Target, the PRD domain of Staphylococcus aureus GlcT: IADDNVLQVIIDSLNFISNTAMNVDSKQLVVSLTDHIIFAYKRLKQNQVISNPFVMETMQLYSDAYHIAKQVIDQLNAALDVHFPEDEIGFIALHIASNTEDLSM

Starting antibody Fv, numbered sequentially along VH and VL: VH: QVQLVQSGAEVKKPGASVKVSCKASGYFNVYDAINWVRQAPRQGLEWMGMINPLFPLARYAQKFKDRVTMTRDTSTSTVYMELSSLRSEDTAVYYCARSSGGYPPPGFDYWGQGTLVTVSS VL: DIVMTQTPLSLSVTPGQPASISCRSSESLLDSNGYNFLYWYLHKPGQPPQLLIYLASNRFSGVPDRFSGSGSGTDFTLKISRVEAEDVGVYYCMQFKGSTYTFGGGTKVEIK

The two are predicted to dock like this:
Amino acid sequence: IADDNVLQVIIDSLNFISNTAMNVDSKQLVVSLTDHIIFAYKRLKQNQVISNPFVMETMQLYSDAYHIAKQVIDQLNAALDVHFPEDEIGFIALHIASNTEDLSM
Amino acid sequence: QVQLVQSGAEVKKPGASVKVSCKASGYFNVYDAINWVRQAPRQGLEWMGMINPLFPLARYAQKFKDRVTMTRDTSTSTVYMELSSLRSEDTAVYYCARSSGGYPPPGFDYWGQGTLVTVSS
Amino acid sequence: DIVMTQTPLSLSVTPGQPASISCRSSESLLDSNGYNFLYWYLHKPGQPPQLLIYLASNRFSGVPDRFSGSGSGTDFTLKISRVEAEDVGVYYCMQFKGSTYTFGGGTKVEIK
Repeated sequence: IADDNVLQVIIDSLNFISNTAMNVDSKQLVVSLTDHIIFAYKRLKQNQVISNPFVMETMQLYSDAYHIAKQVIDQLNAALDVHFPEDEIGFIALHIASNTEDLSM
Repeated sequence: QVQLVQSGAEVKKPGASVKVSCKASGYFNVYDAINWVRQAPRQGLEWMGMINPLFPLARYAQKFKDRVTMTRDTSTSTVYMELSSLRSEDTAVYYCARSSGGYPPPGFDYWGQGTLVTVSS
Repeated sequence: DIVMTQTPLSLSVTPGQPASISCRSSESLLDSNGYNFLYWYLHKPGQPPQLLIYLASNRFSGVPDRFSGSGSGTDFTLKISRVEAEDVGVYYCMQFKGSTYTFGGGTKVEIK
């Protein structure tokens, strides 16, 4: 389980998403993103790089979610004093898109 | 272990379309791709495009961009490749193959058994 | 698209003798982290292609150690130290540097 500082940063990011994205299902978002942010942080600490072969397609199809994800990554980098790679933006964007009415509608 | 099982052989007339399925068993990560590769008689291997099995994200080779559509059904873990406006040169064995989204990319590690598509008048 | 050129087009090899296949790319396949995005496949008659070598020099799981890959940048080689009857088929190199995949034209290996 992540330490209290990491958990608080995750909570702040979820609140940012809820305040910025329209019609967010907060319960599903909390479950979906909490696990993924923790694993992304673990990957970063272990120098494990992910690669999104569909980066252009992700930005084109989910542009709003991508913008929000970039802001979330900027917040995580600042709060945790790290540098998440750009492919993590796409990963978070897919999770935001999965948990907003933009896709489910 | 990942297994990829494709639909059976098809015979089509020029101008028709064909839709080949590839059912996957096993676990896929968010950035994994199912690739479509074909081989015409006495020709080499030719990549046609790829699709993410979890999200509607696809990329097509330039040669096929106007005639190919790749889709997915997440409830059955199946991806589809549809090739339209068929011509005799589209006669080939069509394979699906998995690539992991990890870095560095490990290539196509699992392949379907192949689907023969014959286009003749 | 990155063009992949294989030589020779075919080889006829006496069992137990070595074989060597060359692959040249139109652009460097070396990325900024030192990986060469070059892959080797064997396509045996009646079977789907199978991965032999990934990232230029790494043998895929279950591949015999008589297969080895080498090279960097634009020039790559697949070597079979002692060709066996089960090695018959067409060998293909493949690249993934330009966000698309392209194959070489293939090299047919036969037993004499």

All structures and outcomes were computed, with each edit judged from a predicted interface rather than measured.

## Design 1

Leucine in place of VH Met50 gave a large predicted loss against the starting antibody. This CDR-H2 methionine had rested on target Pro53 and Phe54. A branched side chain may fit there poorly, but the new complex was too uncertain to tell.

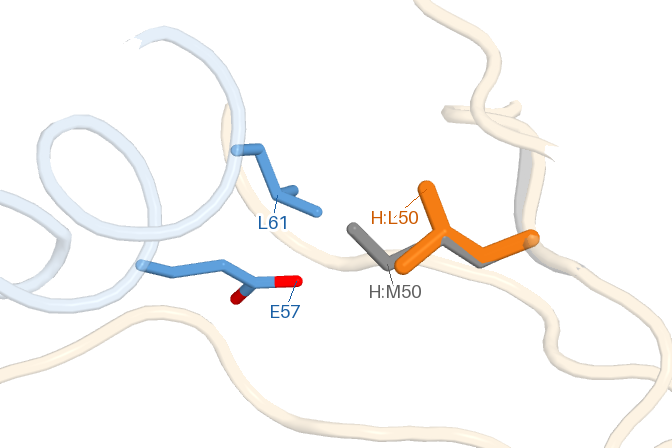
Leucine (orange) in place of VH Met50 (gray), with the old binder overlaid on the new pose and target Glu57 and Leu61 in blue. These views use one predicted model apiece and draw its polar contacts as dashes; the discussion ignores those that don't recur across predictions.

## Design 2

Leucine in place of VH Phe55, in CDR-H2, was predicted to be neutral. The pose shifted, and the side chain traded target Leu94 for Tyr62 and Leu103, apparently an even exchange of hydrophobic contacts.

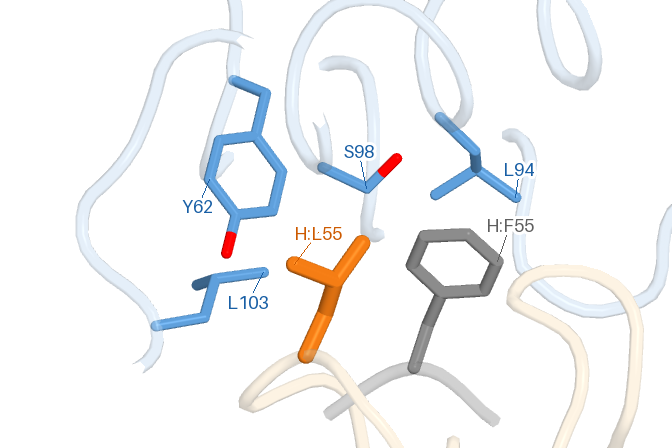
Leucine in place of VH Phe55, with target Tyr62, Leu94, Ser98 and Leu103.

## Design 3

With lysine in place of VH Tyr31, threonine in place of VH Ile51 and isoleucine in place of VH Phe55, predicted affinity decreased. The two aromatic rings had covered target Ile50, Phe91 and Leu94, while VH Ile51 only grazed target Phe54. Losing the rings may have mattered, though no reliable pose emerged.

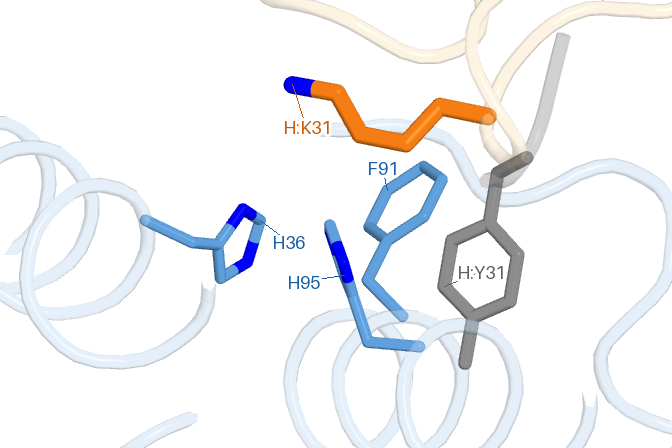
Lysine in place of VH Tyr31, old binder overlaid on the new pose, with target His36, Phe91 and His95.

## Design 4

Methionine in place of VH Asn52 was probably disfavored by the calculation. The CDR-H2 asparagine had lain against target Phe54, where a longer side chain might lack room, but the new contacts could not be trusted.

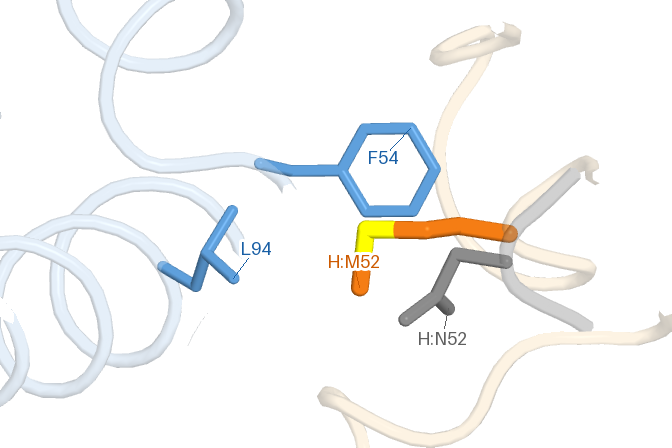
Methionine in place of VH Asn52, with target Phe54 and Leu94.

## Design 5

Isoleucine in place of VH Ala33 gave a large predicted gain and became the current lead. From CDR-H1, alanine had reached only target Phe54, whereas isoleucine also met Pro53, plausibly filling a hydrophobic gap. The pose shifted too, bringing VH Pro105 and VL Tyr35 onto target Val49.

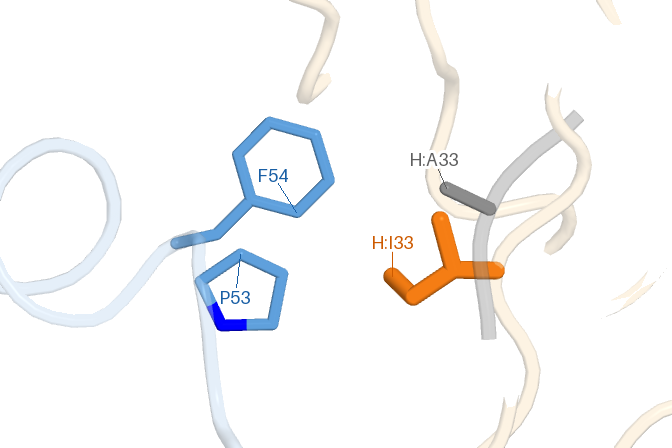
Isoleucine in place of VH Ala33, with target Pro53 and Phe54.

## Design 6

Methionine in place of VH Pro106 left predicted affinity about level and was not kept. Neither residue at this CDR-H3 position touched the target consistently.

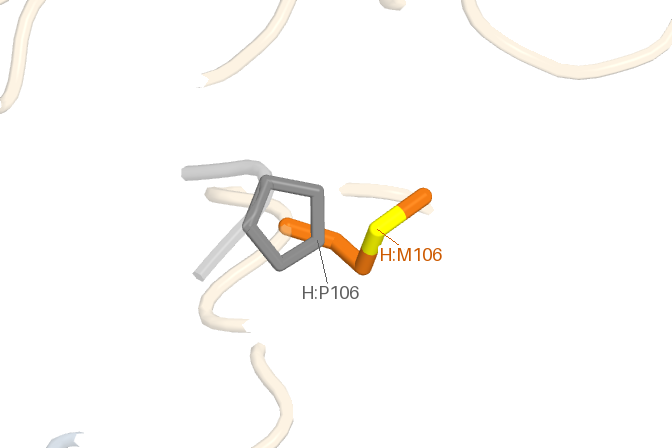
Methionine in place of VH Pro106, with no target residue close enough to draw.

## Design 7

With phenylalanine in place of VH Tyr103, the antibody was predicted to bind better and became the current lead. The CDR-H3 tyrosine had only brushed the target, while phenylalanine settled against target Arg43 and Gln48. Dropping the hydroxyl may have let the ring seat more comfortably. VH Tyr31 also gained a hydrogen bond to target His95.

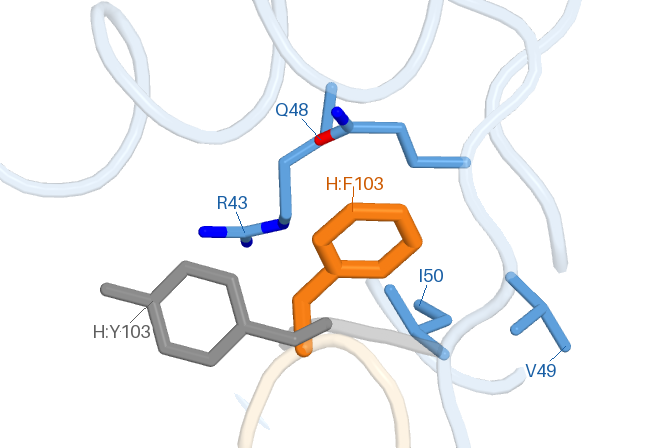
Phenylalanine in place of VH Tyr103, with target Arg43, Gln48, Val49 and Ile50.

## Design 8

Histidine in place of VH Val30, leucine in place of VH Arg59 and valine in place of VL Phe37 were together predicted to be deleterious. Histidine found a hydrogen bond to target Ser98, but leucine could not reproduce the arginine's salt bridge to target Glu57 or its hydrogen bond to the Pro53 backbone. The smaller VL residue also lost target Val49. Any of these losses could have contributed.

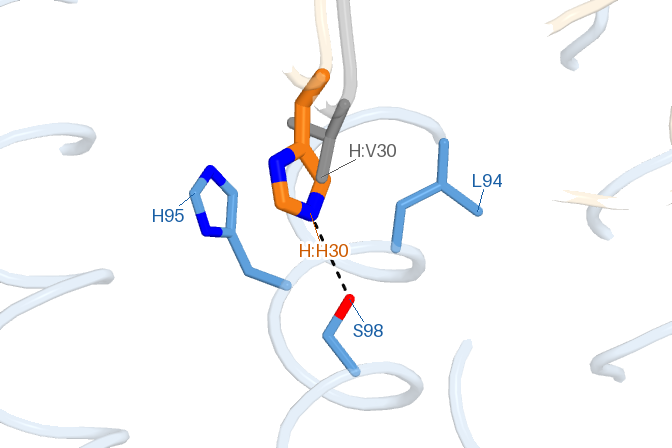
Histidine in place of VH Val30, with target Leu94, His95 and Ser98.

## Design 9

Isoleucine in place of VH Leu57, tyrosine in place of VH Gly101 and leucine in place of VL Lys97 produced a predicted loss. Isoleucine retained target Phe54 and Glu57, and the VL position stayed out of contact. The new tyrosine reached target Ser51 and Pro53, but VH Tyr31 left target His36, suggesting that the combination disturbed CDR-H1.

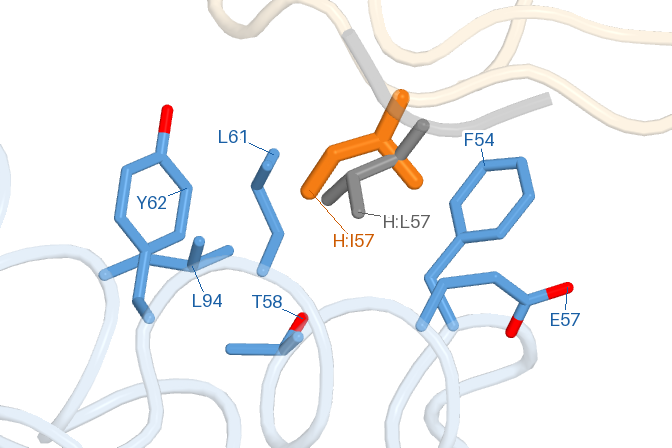
Isoleucine in place of VH Leu57, with target residues including Phe54 and Glu57.

## Design 10

Isoleucine in place of VH Leu57, threonine in place of VH Ser99 and tyrosine in place of VH Phe103 lowered predicted affinity. Isoleucine added target Tyr62, threonine made no lasting contact, and tyrosine hydrogen-bonded to target Glu88. However, the bond from VH Tyr31 to target His95 disappeared. Reversing design 7 was a plausible cause, though not isolated here.

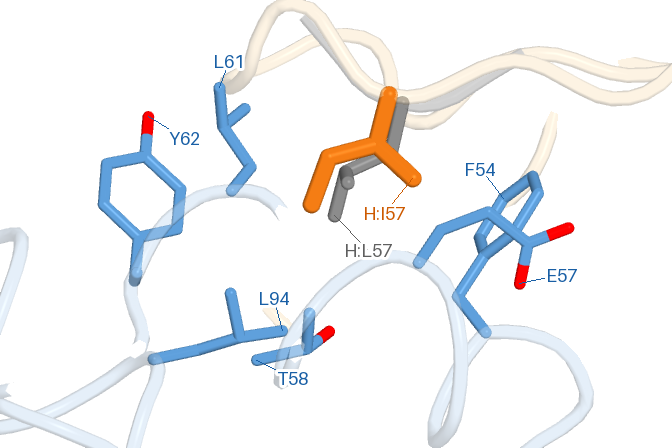
Isoleucine in place of VH Leu57, with target residues including Phe54, Glu57 and Tyr62.

## Design 11

Methionine in place of VH Arg59, in CDR-H2, was disfavored by the calculation. It lay against target Phe54 and Glu57 but gave up the salt bridge and the hydrogen bond to the target Pro53 backbone. Nonpolar contact seemed a poor substitute for a positive charge beside the glutamate.

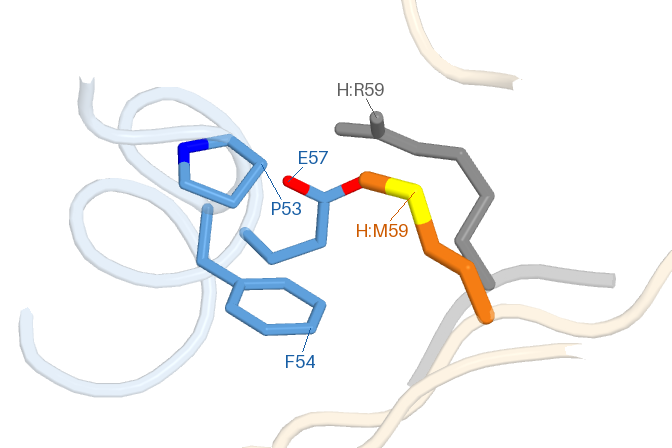
Methionine in place of VH Arg59, with target Pro53, Phe54 and Glu57.

## Design 12

Leucine in place of VL Tyr35, in CDR-L1, was predicted to bind about as well and was not adopted. Contact with target Val49 survived, so the lost hydrogen bond to the target Asn47 backbone appeared dispensable.

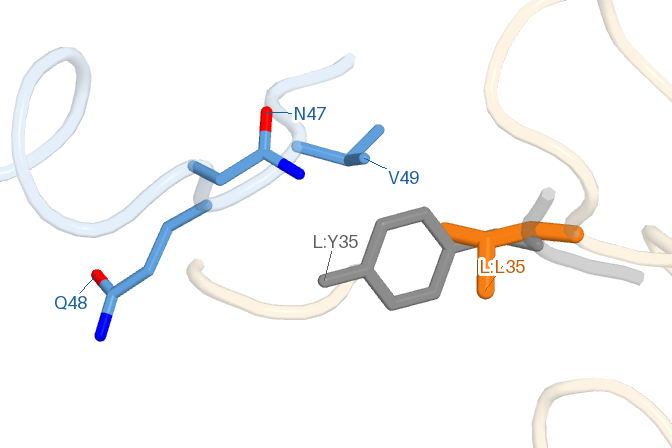
Leucine in place of VL Tyr35, with target Asn47, Gln48 and Val49.

## Design 13

Asparagine in place of VH Ser100 made little predicted difference, and the current lead stood. Neither polar side chain engaged the target steadily from this part of CDR-H3.

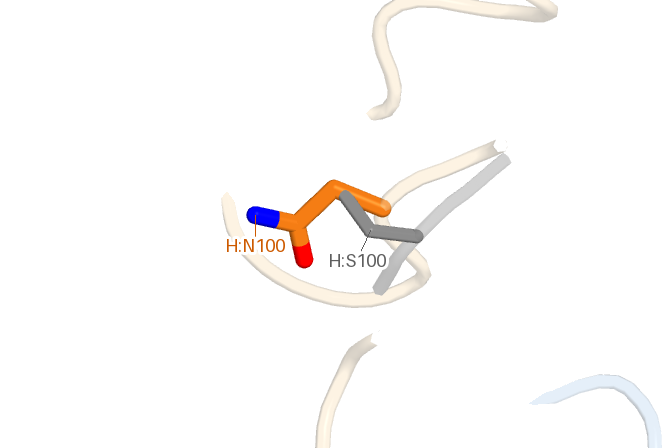
Asparagine in place of VH Ser100, with no target residue close enough to draw.

## Design 14

With methionine in place of VH Gly101, the antibody was predicted to bind worse. Glycine had skimmed target Ser51 and Phe91, while methionine pressed against Pro53 and Phe91. Meanwhile VH Val30, Phe103 and Pro105 each lost a target contact, so the new packing may have come at their expense.

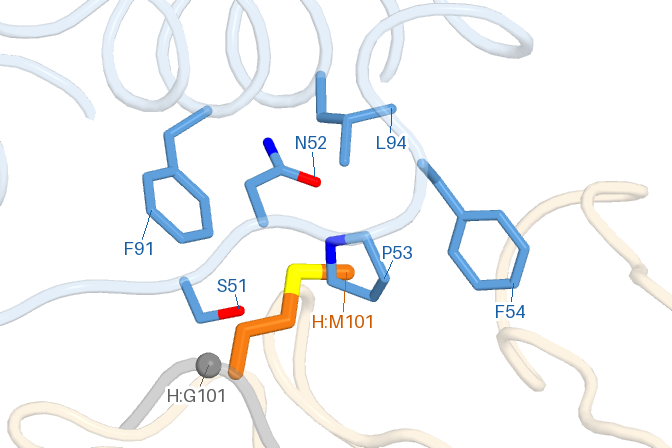
Methionine in place of VH Gly101, with target residues including Ser51, Pro53 and Phe91.

## Design 15

Valine in place of VH Phe55, serine in place of VH Gly101 and lysine in place of VL Phe37 sharply decreased predicted affinity. Valine lost target Tyr62 and Leu94, serine held no contact, and lysine left target Val49. Removing both rings from hydrophobic partners was a likely contributor.

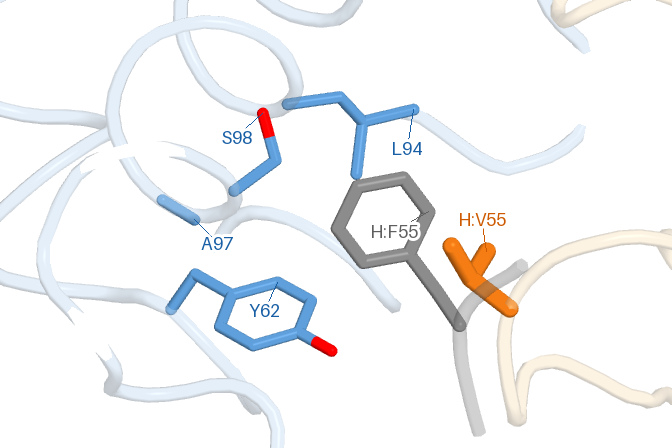
Valine in place of VH Phe55, with target Tyr62, Leu94, Ala97 and Ser98.

## Design 16

Leucine in place of VH Gly102, methionine in place of VH Pro106 and tryptophan in place of VL Phe37 brought a slight predicted gain, and all three entered the current lead. The larger CDR-L1 ring kept target Val49 and added Ser51, whose backbone now hydrogen-bonded to that of VH Gly101. Leucine only grazed target Arg43, and methionine remained out of contact. No single edit could be credited.

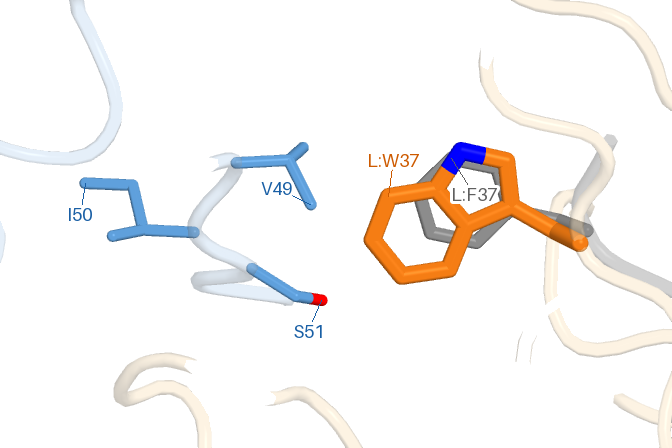
Tryptophan in place of VL Phe37, with target Val49, Ile50 and Ser51.

## Design 17

Asparagine in place of VL Ser99 was predicted to be neutral and was not carried forward. This CDR-L3 position had no stable target contact before or after.

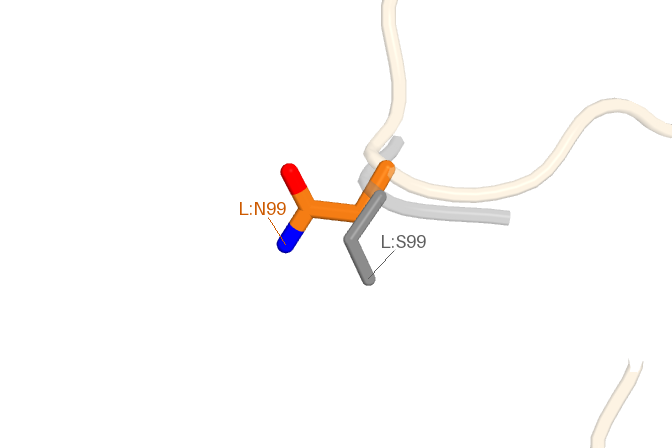
Asparagine in place of VL Ser99, with no target residue close enough to draw.

## Design 18

Valine in place of VH Arg59, glutamine in place of VH Gly101 and threonine in place of VH Phe103 left predicted affinity about the same, so the current lead stayed. Valine touched target Phe54 but lost the salt bridge. Glutamine kept the backbone bond, lay along target Ser51, Pro53 and Phe91, and hydrogen-bonded to target Asn52. Threonine exchanged ring packing for a hydrogen bond to target Gln48. These new polar contacts may have offset the missing arginine.

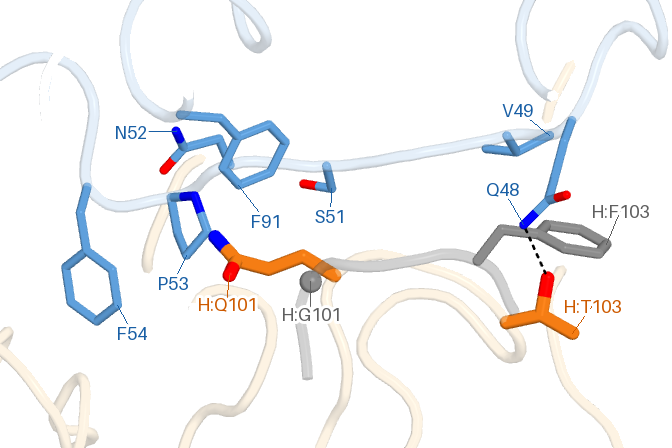
Glutamine in place of VH Gly101 and threonine in place of VH Phe103, with target residues including Gln48, Ser51 and Asn52.

## What the predictions favored

Design 16 was the best overall, carrying VH Ile33, Leu102, Phe103 and Met106 with VL Trp37. It was predicted to bind far better than the start, and its interface was modelled with moderate confidence.

Final sequence: VH: QVQLVQSGAEVKKPGASVKVSCKASGYFNVYDIINWVRQAPRQGLEWMGMINPLFPLARYAQKFKDRVTMTRDTSTSTVYMELSSLRSEDTAVYYCARSSGLFPPMGFDYWGQGTLVTVSS VL: DIVMTQTPLSLSVTPGQPASISCRSSESLLDSNGYNWLYWYLHKPGQPPQLLIYLASNRFSGVPDRFSGSGSGTDFTLKISRVEAEDVGVYYCMQFKGSTYTFGGGTKVEIK

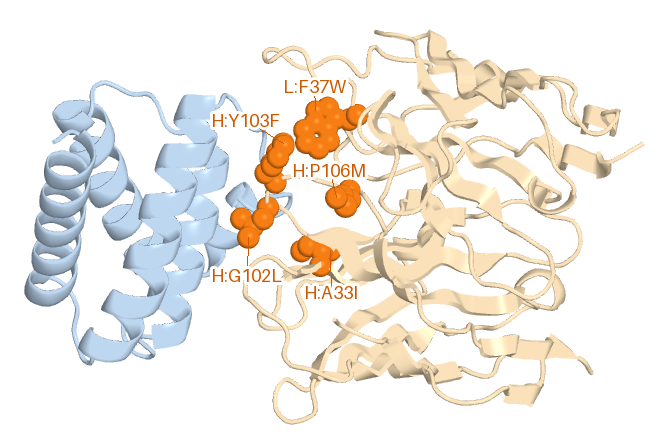
The final complex, with the target pale blue, the binder pale orange and side chains that differ from the start as orange spheres.

The predictions favored a close hydrophobic fit around target Pro53 and Phe54, supplied by VH Ile33 and Met50, with VH Asn52 probably best left alone. Beside this patch they favored VH Arg59, whose positive charge complemented target Glu57.

Rings covered much of the remaining site. VH Tyr31 met target His36, Phe91 and His95, VL Trp37 met target Val49 and Ser51, and phenylalanine was preferred to tyrosine at VH 103, beside target Gln48. Leucine could stand in for VH Phe55 near target Tyr62 or for VL Tyr35 on target Val49, suggesting that a sizeable hydrophobic side chain sufficed at each.

The calculation disfavored leucine at VH 50, methionine at VH 59 or 101, and combinations that stripped two rings from hydrophobic partners. Glycine was the safest choice at VH 101, although glutamine was tolerated in one combination. Added contacts often brought no predicted gain when established ones were lost elsewhere.